How can a small protein grip a surface where greasy side chains, charges and exposed backbone lie side by side? This site on a bacterial phosphoesterase poses that problem: a binder must cover nonpolar patches without leaving polar groups stripped of water and unpaired.

The target sequence is: MLLGVFSDVHDNLDKLRKLLDLYQQRGISTLIFCGDFCSPVPARIMGASGLEIHCVFGNGDGDRFTMLQLAHEGFSNLQLHGEYAELEFAGAKIAVTHYPFYGKALARTGDYQAVFCGHTHQLHEERIGECLWLNPGDVLGLQGRSTCAIYDTETNQAEILEL

The starting minibinder, 91 residues long, is: QESIEVYALKLKIAVKKGDIKKALEVIEKFAKDYPGYAIAYLYDLVDFKIISKEEGLKEVKKLGKILKKSPKYSKKIEIQLKSAYNSIKEL

Predicted starting complex, target first:
Amino acid sequence: MLLGVFSDVHDNLDKLRKLLDLYQQRGISTLIFCGDFCSPVPARIMGASGLEIHCVFGNGDGDRFTMLQLAHEGFSNLQLHGEYAELEFAGAKIAVTHYPFYGKALARTGDYQAVFCGHTHQLHEERIGECLWLNPGDVLGLQGRSTCAIYDTETNQAEILEL
Amino acid sequence: QESIEVYALKLKIAVKKGDIKKALEVIEKFAKDYPGYAIAYLYDLVDFKIISKEEGLKEVKKLGKILKKSPKYSKKIEIQLKSAYNSIKEL
């Protein structure tokens, strides 16, 4: 099963739209978002895409109540999990947290096939035992490079895409 | 300093009353404290047709001039301004 993995949008709306179009063109309908929308505007755009998007919150997400209302009242495809998520897709156990310190600890438990994080605005890929610990980089493109990922639950590998 | 929620509420009230001048005044105050939120909400005013595309593009440039003079101006704000301008153009 292929999953989209992205993080740290920070209201970069044109890159977010490019990201959603790219996943749709690749036939990827299930996405994982590692936090930092940051305003409710990216959440509305994500919800309006119709894609199934599993989200956690990051440190920049200052209006979480409005985002929860958007998901509850209008966008059932936008699943807001709070500070972290434990997910399962095609038998692959996945943990998601915005924060690398917590992500590394989760990866070290041996309980997850993959752990996704964000926050640093830096692409990072590391194996901790059998677990893939991945930061897909940032959609914002703080250092000049906007990225996202496609994760394959069967191979436990990620492809990095430039936006 | 007001919270993000209070700024967002003031904006919503001004829009609901049809007071566009007040809505834009709120955006400018919002931008001084939370520039990314203000830039994103300015995009929303155009997307929801509260203001025209032409007015939205003008207001993004105006906000950019204000923010570029701020000691808080950053690469992140620069990216957000460019993104909002491009996104409004495509509406």

Every complex here is a computed model, and every outcome a prediction rather than a measurement.

At the start, the binder's third helix lies across target Cys38 to Arg44, while its fifth runs beside target His10 to Asp14 and Leu140. Each design adds a single mutation to the best design so far and is compared with it.

## Design 1: Ser83Lys

Would you keep the Ser83Lys variant or drop it? Drop it; predicted binding suffers badly. In the fifth helix, Ser83 hydrogen-bonds to target Asn12 and Asp14 and to the backbone of Leu13 and Asp14. The lysine variant cannot be placed reliably on the target, so its contacts are unknown. A long, charged chain probably cannot fit where the small hydroxyl sits.

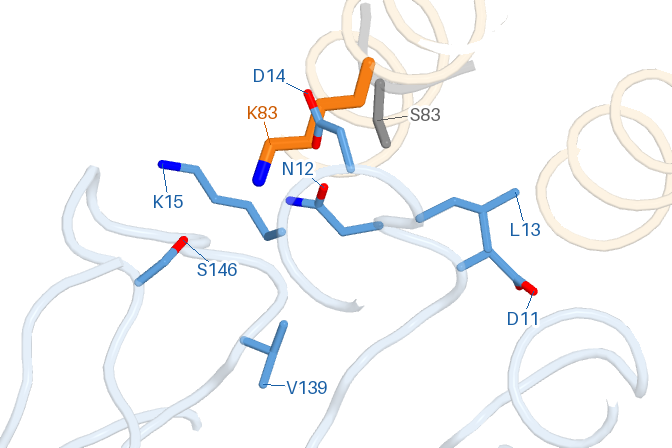
Ser83Lys is laid onto the earlier design's pose, with the old side chain gray, the new one orange, and target residues including Asn12, Leu13 and Asp14 blue. The close-ups each come from a single predicted structure, whose polar contacts are dashed; the discussion ignores those that don't recur across predictions.

## Design 2: Asp44Glu

What happens to binding of the target when the binder carries Asp44Glu? Binding is predicted to improve. The aspartate, in the third helix, touches target Val41 and forms a salt bridge with target Arg44. Glutamate keeps both interactions and also lies against that arginine, although binder Tyr41 loses contact with target Pro40. The extra methylene plausibly lets the charged pair fit more snugly. Glu44 is carried forward.

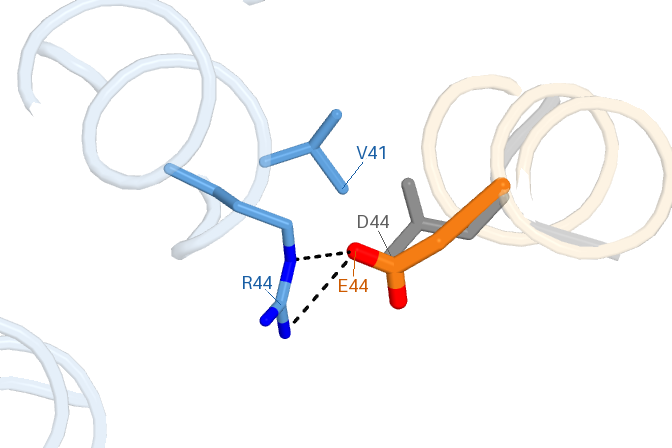
Asp44Glu is shown with target Val41 and Arg44.

## Design 3: Asp47Tyr

Would you expect Asp47Tyr to destabilise the binder–target complex? Yes, the prediction is a much less stable complex. In the best design so far, Asp47 of the third helix only grazes target Arg17, and the tyrosine variant finds no dependable binding position. So faint a contact does not explain the loss; the ring's bulk or the missing negative charge near the target's arginines may be responsible.

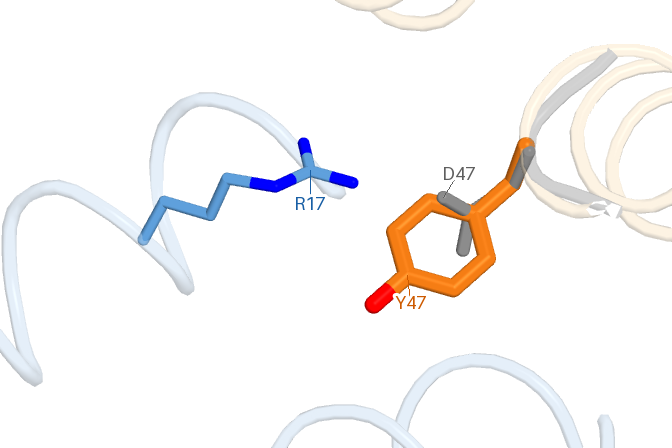
Asp47Tyr is shown with target Arg17.

## Design 4: Ala40Thr

Is Ala40Thr a mutation to keep or to drop? Drop it; computed binding is far weaker. Ala40, in the third helix, rests against target Asp11 and Val41. Threonine does too, but binder Tyr37 loses target Pro40, and binder Tyr41 loses target Val41. The branched side chain seems to act as a wedge, lifting its neighbours off the surface.

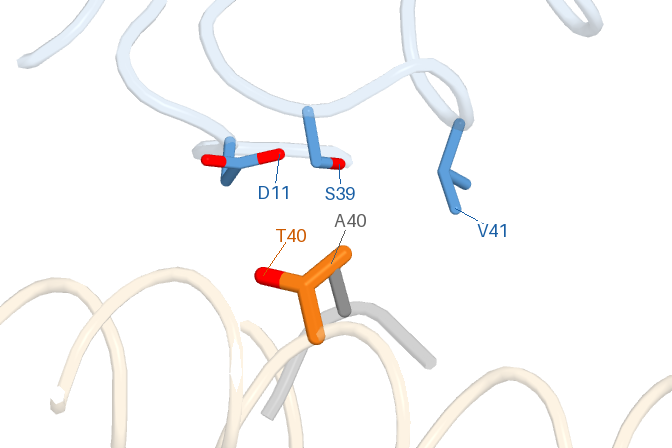
Ala40Thr appears beside target Asp11, Ser39 and Val41.

## Design 5: Tyr41Asn

How does binding respond when the binder carries Tyr41Asn? It is expected to deteriorate sharply. The tyrosine reaches from the third helix to cover target Val41, which asparagine hardly meets. A short, polar amide is probably a poor substitute for a broad ring over this hydrophobic spot.

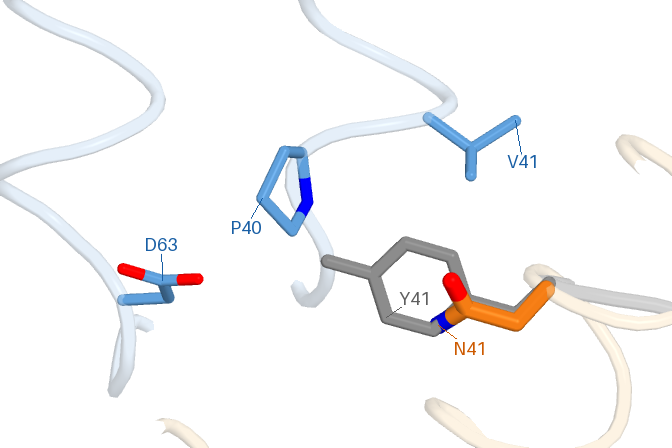
Tyr41Asn is shown with target Pro40, Val41 and Asp63.

## Design 6: Ser83Ala

Would Ser83Ala destabilise the complex? Yes, strongly, according to the prediction. Alanine still touches target Asn12 but gives up the serine's hydrogen bonds along Asn12 to Asp14, and binder Tyr41 slips off target Val41. With both lysine and alanine faring badly, the position appears to need the hydroxyl, and small size alone is not enough.

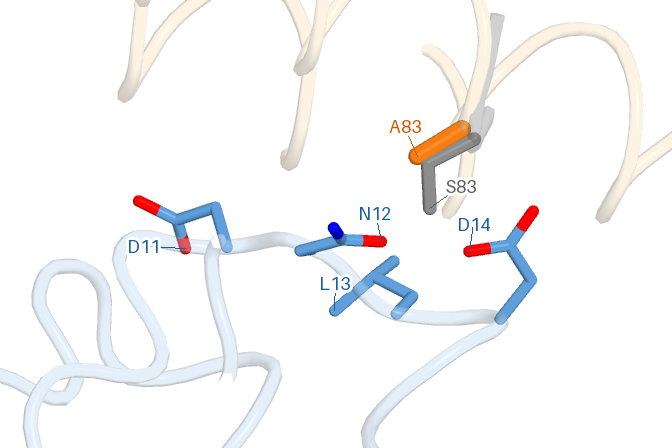
Ser83Ala appears beside target Asp11, Asn12, Leu13 and Asp14.

## Design 7: Lys76Glu

Would you keep the Lys76Glu variant or drop it? Keep it; predicted binding improves. In the best design so far, Lys76 of the fifth helix leans on target His10 and Leu140. Glutamate preserves those contacts and adds a hydrogen bond to His10, while binder Ser83 loses its bond to the target's Asp14 side chain. A carboxylate can accept a hydrogen bond from a histidine NH, which may make it the more suitable partner. Glu76 is carried forward alongside Glu44.

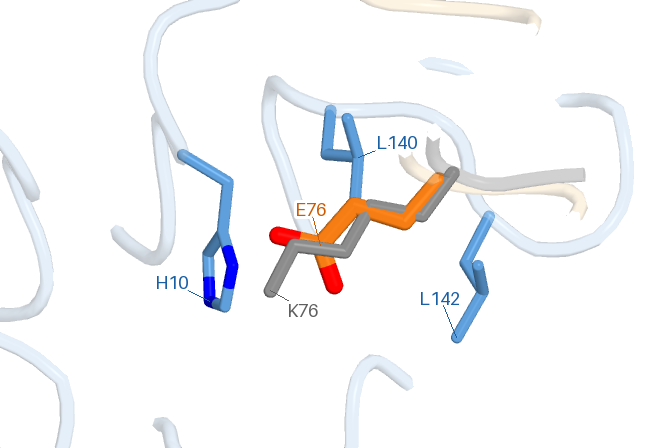
Lys76Glu is shown with target His10, Leu140 and Leu142.

## Design 8: Tyr41Lys

What happens to binding when the binder carries Tyr41Lys? Modelled binding deteriorates. Lysine only brushes target Val41, where the tyrosine sits firmly. Binder Tyr37 also shifts, trading its hydrogen bonds with the backbone of target Cys38 and Gly62 for contact and a hydrogen bond with Asp63, and binder Ser83 regains its bond to target Asp14. These gains apparently fall short. As with asparagine, uncovering the valine is a likely cost.

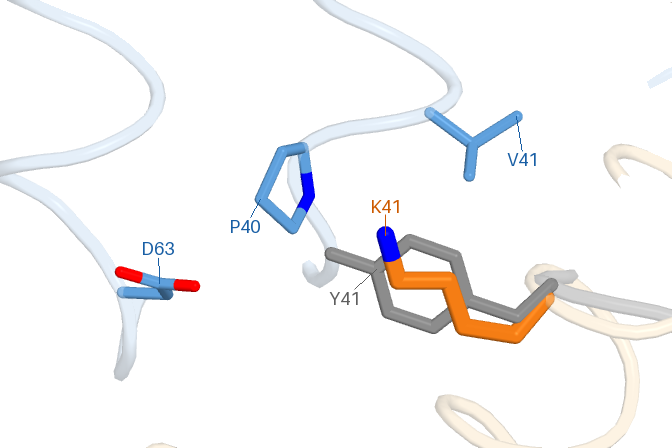
Tyr41Lys appears beside target Pro40, Val41 and Asp63.

## Design 9: Glu2Leu

Would you expect Glu2Leu to destabilise the complex? No, its computed stability stays about the same. Position 2 lies in a loop at the start of the binder, and neither residue makes lasting contact with the target. Exchanging a charge for a hydrocarbon there presumably goes unfelt at the interface. Glu2 stays.

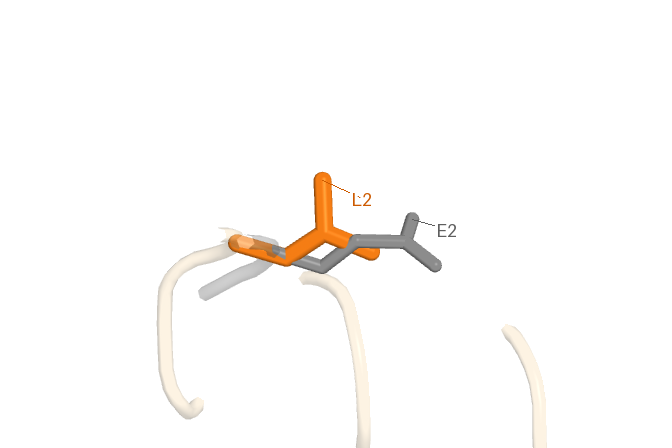
Glu2Leu is shown with no target residue near enough to draw.

## Design 10: Glu78Ala

Should Glu78Ala be kept or dropped? Either would do; predicted binding hardly shifts. Although position 78 belongs to the fifth helix, neither glutamate nor alanine steadily engages the target. Hydrogen bonds appear elsewhere, from binder Lys75 to the backbone of target Leu142 and from binder Ser83 and Asn86 to target Asp14, yet they bring no clear benefit. The best design so far retains Glu78.

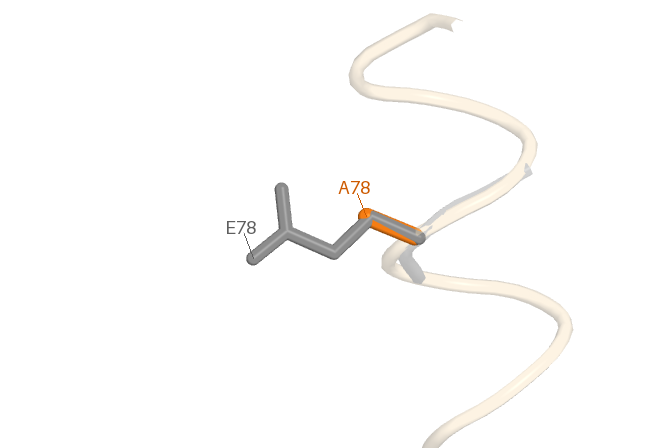
Glu78Ala appears without target residues, as none lies close by.

## Design 11: Ile4Pro

What does Ile4Pro do to binding of the target? Binding is expected to stay level. Ile4, in the first helix, touches target Gly62. Proline gives that up, while binder Glu5 comes against target Asp63 and binder Asn86 hydrogen-bonds to target Asp14. The isoleucine contact may be minor or compensated, and proline is often tolerated in a helix's first turn. The mutation is not carried forward.

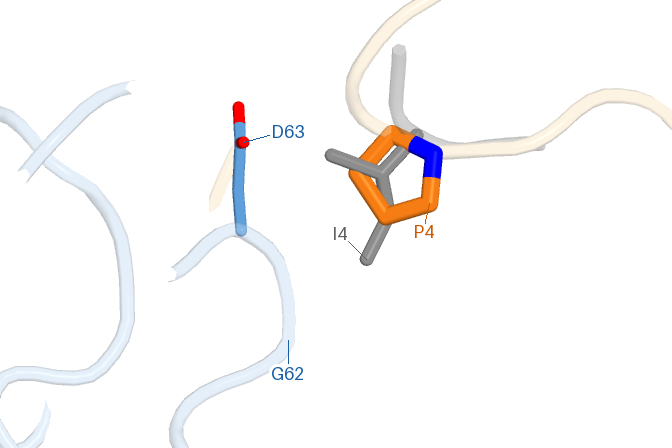
Ile4Pro is shown with target Gly62 and Asp63.

## Design 12: Ile79Trp

Is Ile79Trp likely to destabilise the complex? Yes, the modelled complex is far less stable. Ile79, in the fifth helix, meets target Leu140, and tryptophan extends that contact to Gly141 and Leu142. Binder Asn86 also gains a hydrogen bond to target Asp14. Across the interface, however, binder Tyr37 parts from target Pro40 and binder Tyr41 from target Val41. The bulky indole may tilt the binder, buying local contact at the third helix's expense.

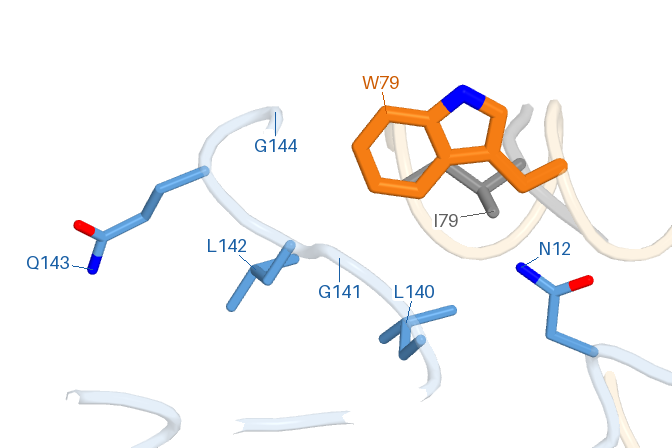
Ile79Trp appears with target Asn12 and the stretch from Leu140 to Gly144.

## Design 13: Lys75Leu

Would you keep Lys75Leu or drop it? It makes little difference; computed binding holds steady. Lysine and leucine both reach from the fifth helix to target Leu142, and with leucine, binder Ser83 recovers its hydrogen bond to target Asp14. The hydrocarbon stem of lysine probably already supplies what leucine offers. Lys75 remains.

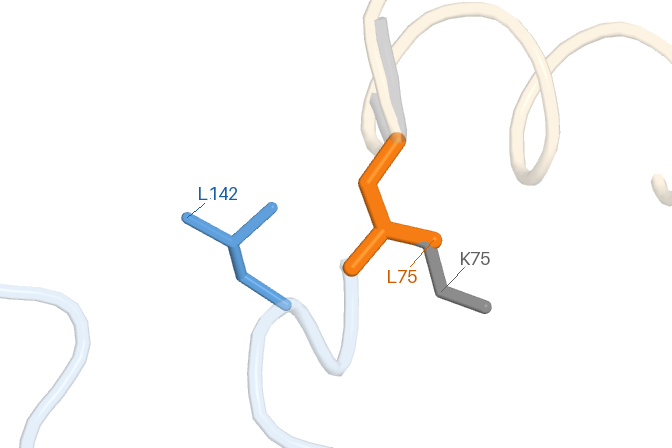
Lys75Leu is shown with target Leu142.

## Design 14: Tyr37Phe

What happens to binding when the binder carries Tyr37Phe? It is predicted to stay about level. Tyr37, in the third helix, lies over target Cys38, Ser39 and Pro40 and hydrogen-bonds to the backbone of Cys38 and Gly62. Phenylalanine lacks those bonds but covers the same residues and also touches Gly62. The hydroxyl seems to add little overall, perhaps because its bonds only replace ones made with water. Tyr37 is retained.

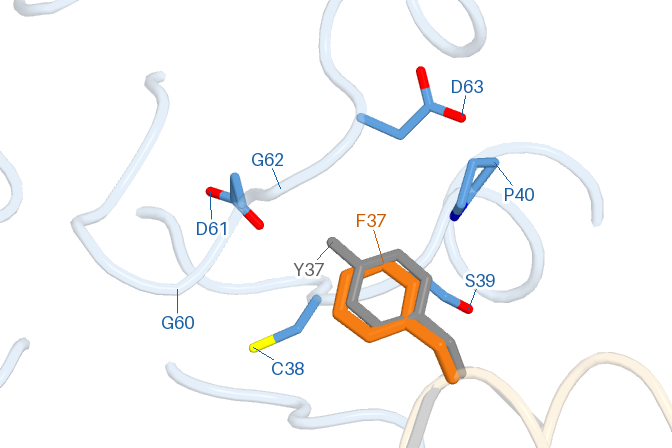
Tyr37Phe appears with target Cys38 to Pro40 and Gly60 to Asp63.

## Design 15: Tyr37Leu

Would you expect Tyr37Leu to destabilise the complex? Yes, a large loss of stability is predicted. Leucine still meets target Cys38 and Ser39 but loses Pro40 and the backbone hydrogen bonds, and binder Ala40 and Tyr41 both leave target Val41. Binder Tyr41 instead hydrogen-bonds to target Asp63, and binder Glu5 moves away from that like charge, evidently without making up the difference. Since phenylalanine manages without the hydroxyl, the flat ring is probably what matters.

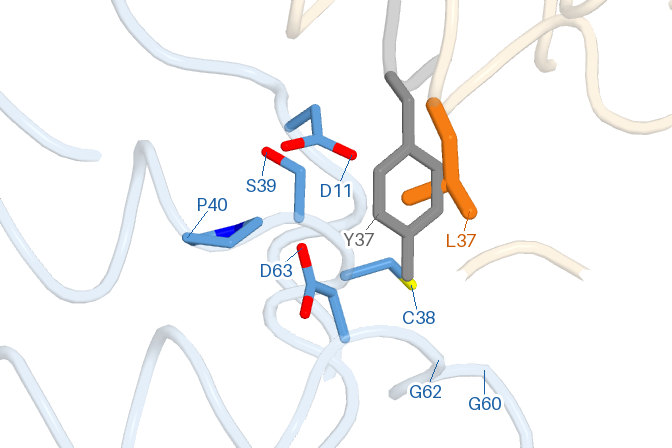
Tyr37Leu is shown with target residues including Cys38, Ser39, Pro40 and Asp63.

## The resulting binder

The best design overall carries Asp44Glu and Lys76Glu. Its interface is modelled with confidence, and it is predicted to bind far better than the starting design.

Its sequence is: QESIEVYALKLKIAVKKGDIKKALEVIEKFAKDYPGYAIAYLYELVDFKIISKEEGLKEVKKLGKILKKSPKYSKEIEIQLKSAYNSIKEL

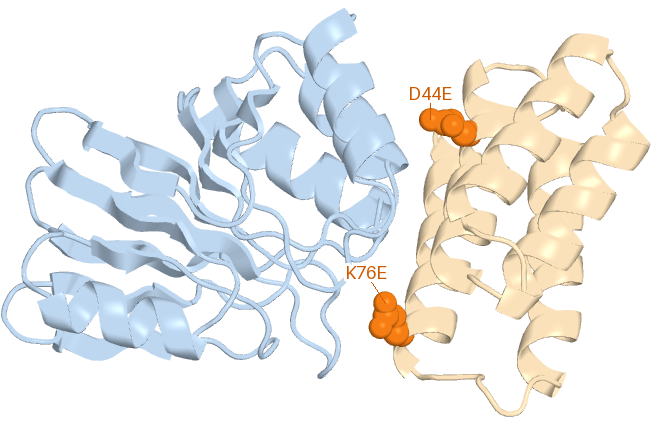
The whole final complex has the target in pale blue and the binder in pale orange, with the changed side chains, Glu44 and Glu76, as orange spheres.

## What this target wants

Along the binder's third helix, the predictions favor close cover of target Cys38 to Val41: an aromatic ring at position 37, a small alanine at 40 and tyrosine at 41. Beside them, glutamate at 44 suits target Arg44 better than aspartate does. Along the fifth helix, they favor glutamate at 76 for target His10, a moderately sized hydrophobic residue such as isoleucine at 79 for target Leu140, and serine at 83 for target Asn12 to Asp14. Binder positions 2, 4, 75 and 78 tolerate the mutations tried.

The predictions argue against extra bulk at binder positions 40, 47, 79 and 83, against removing the ring at 37 or 41, and against losing the hydroxyl at 83. Many of the poorer designs loosen their hold on target Val41, so avoid gaining a contact elsewhere at the price of uncovering it.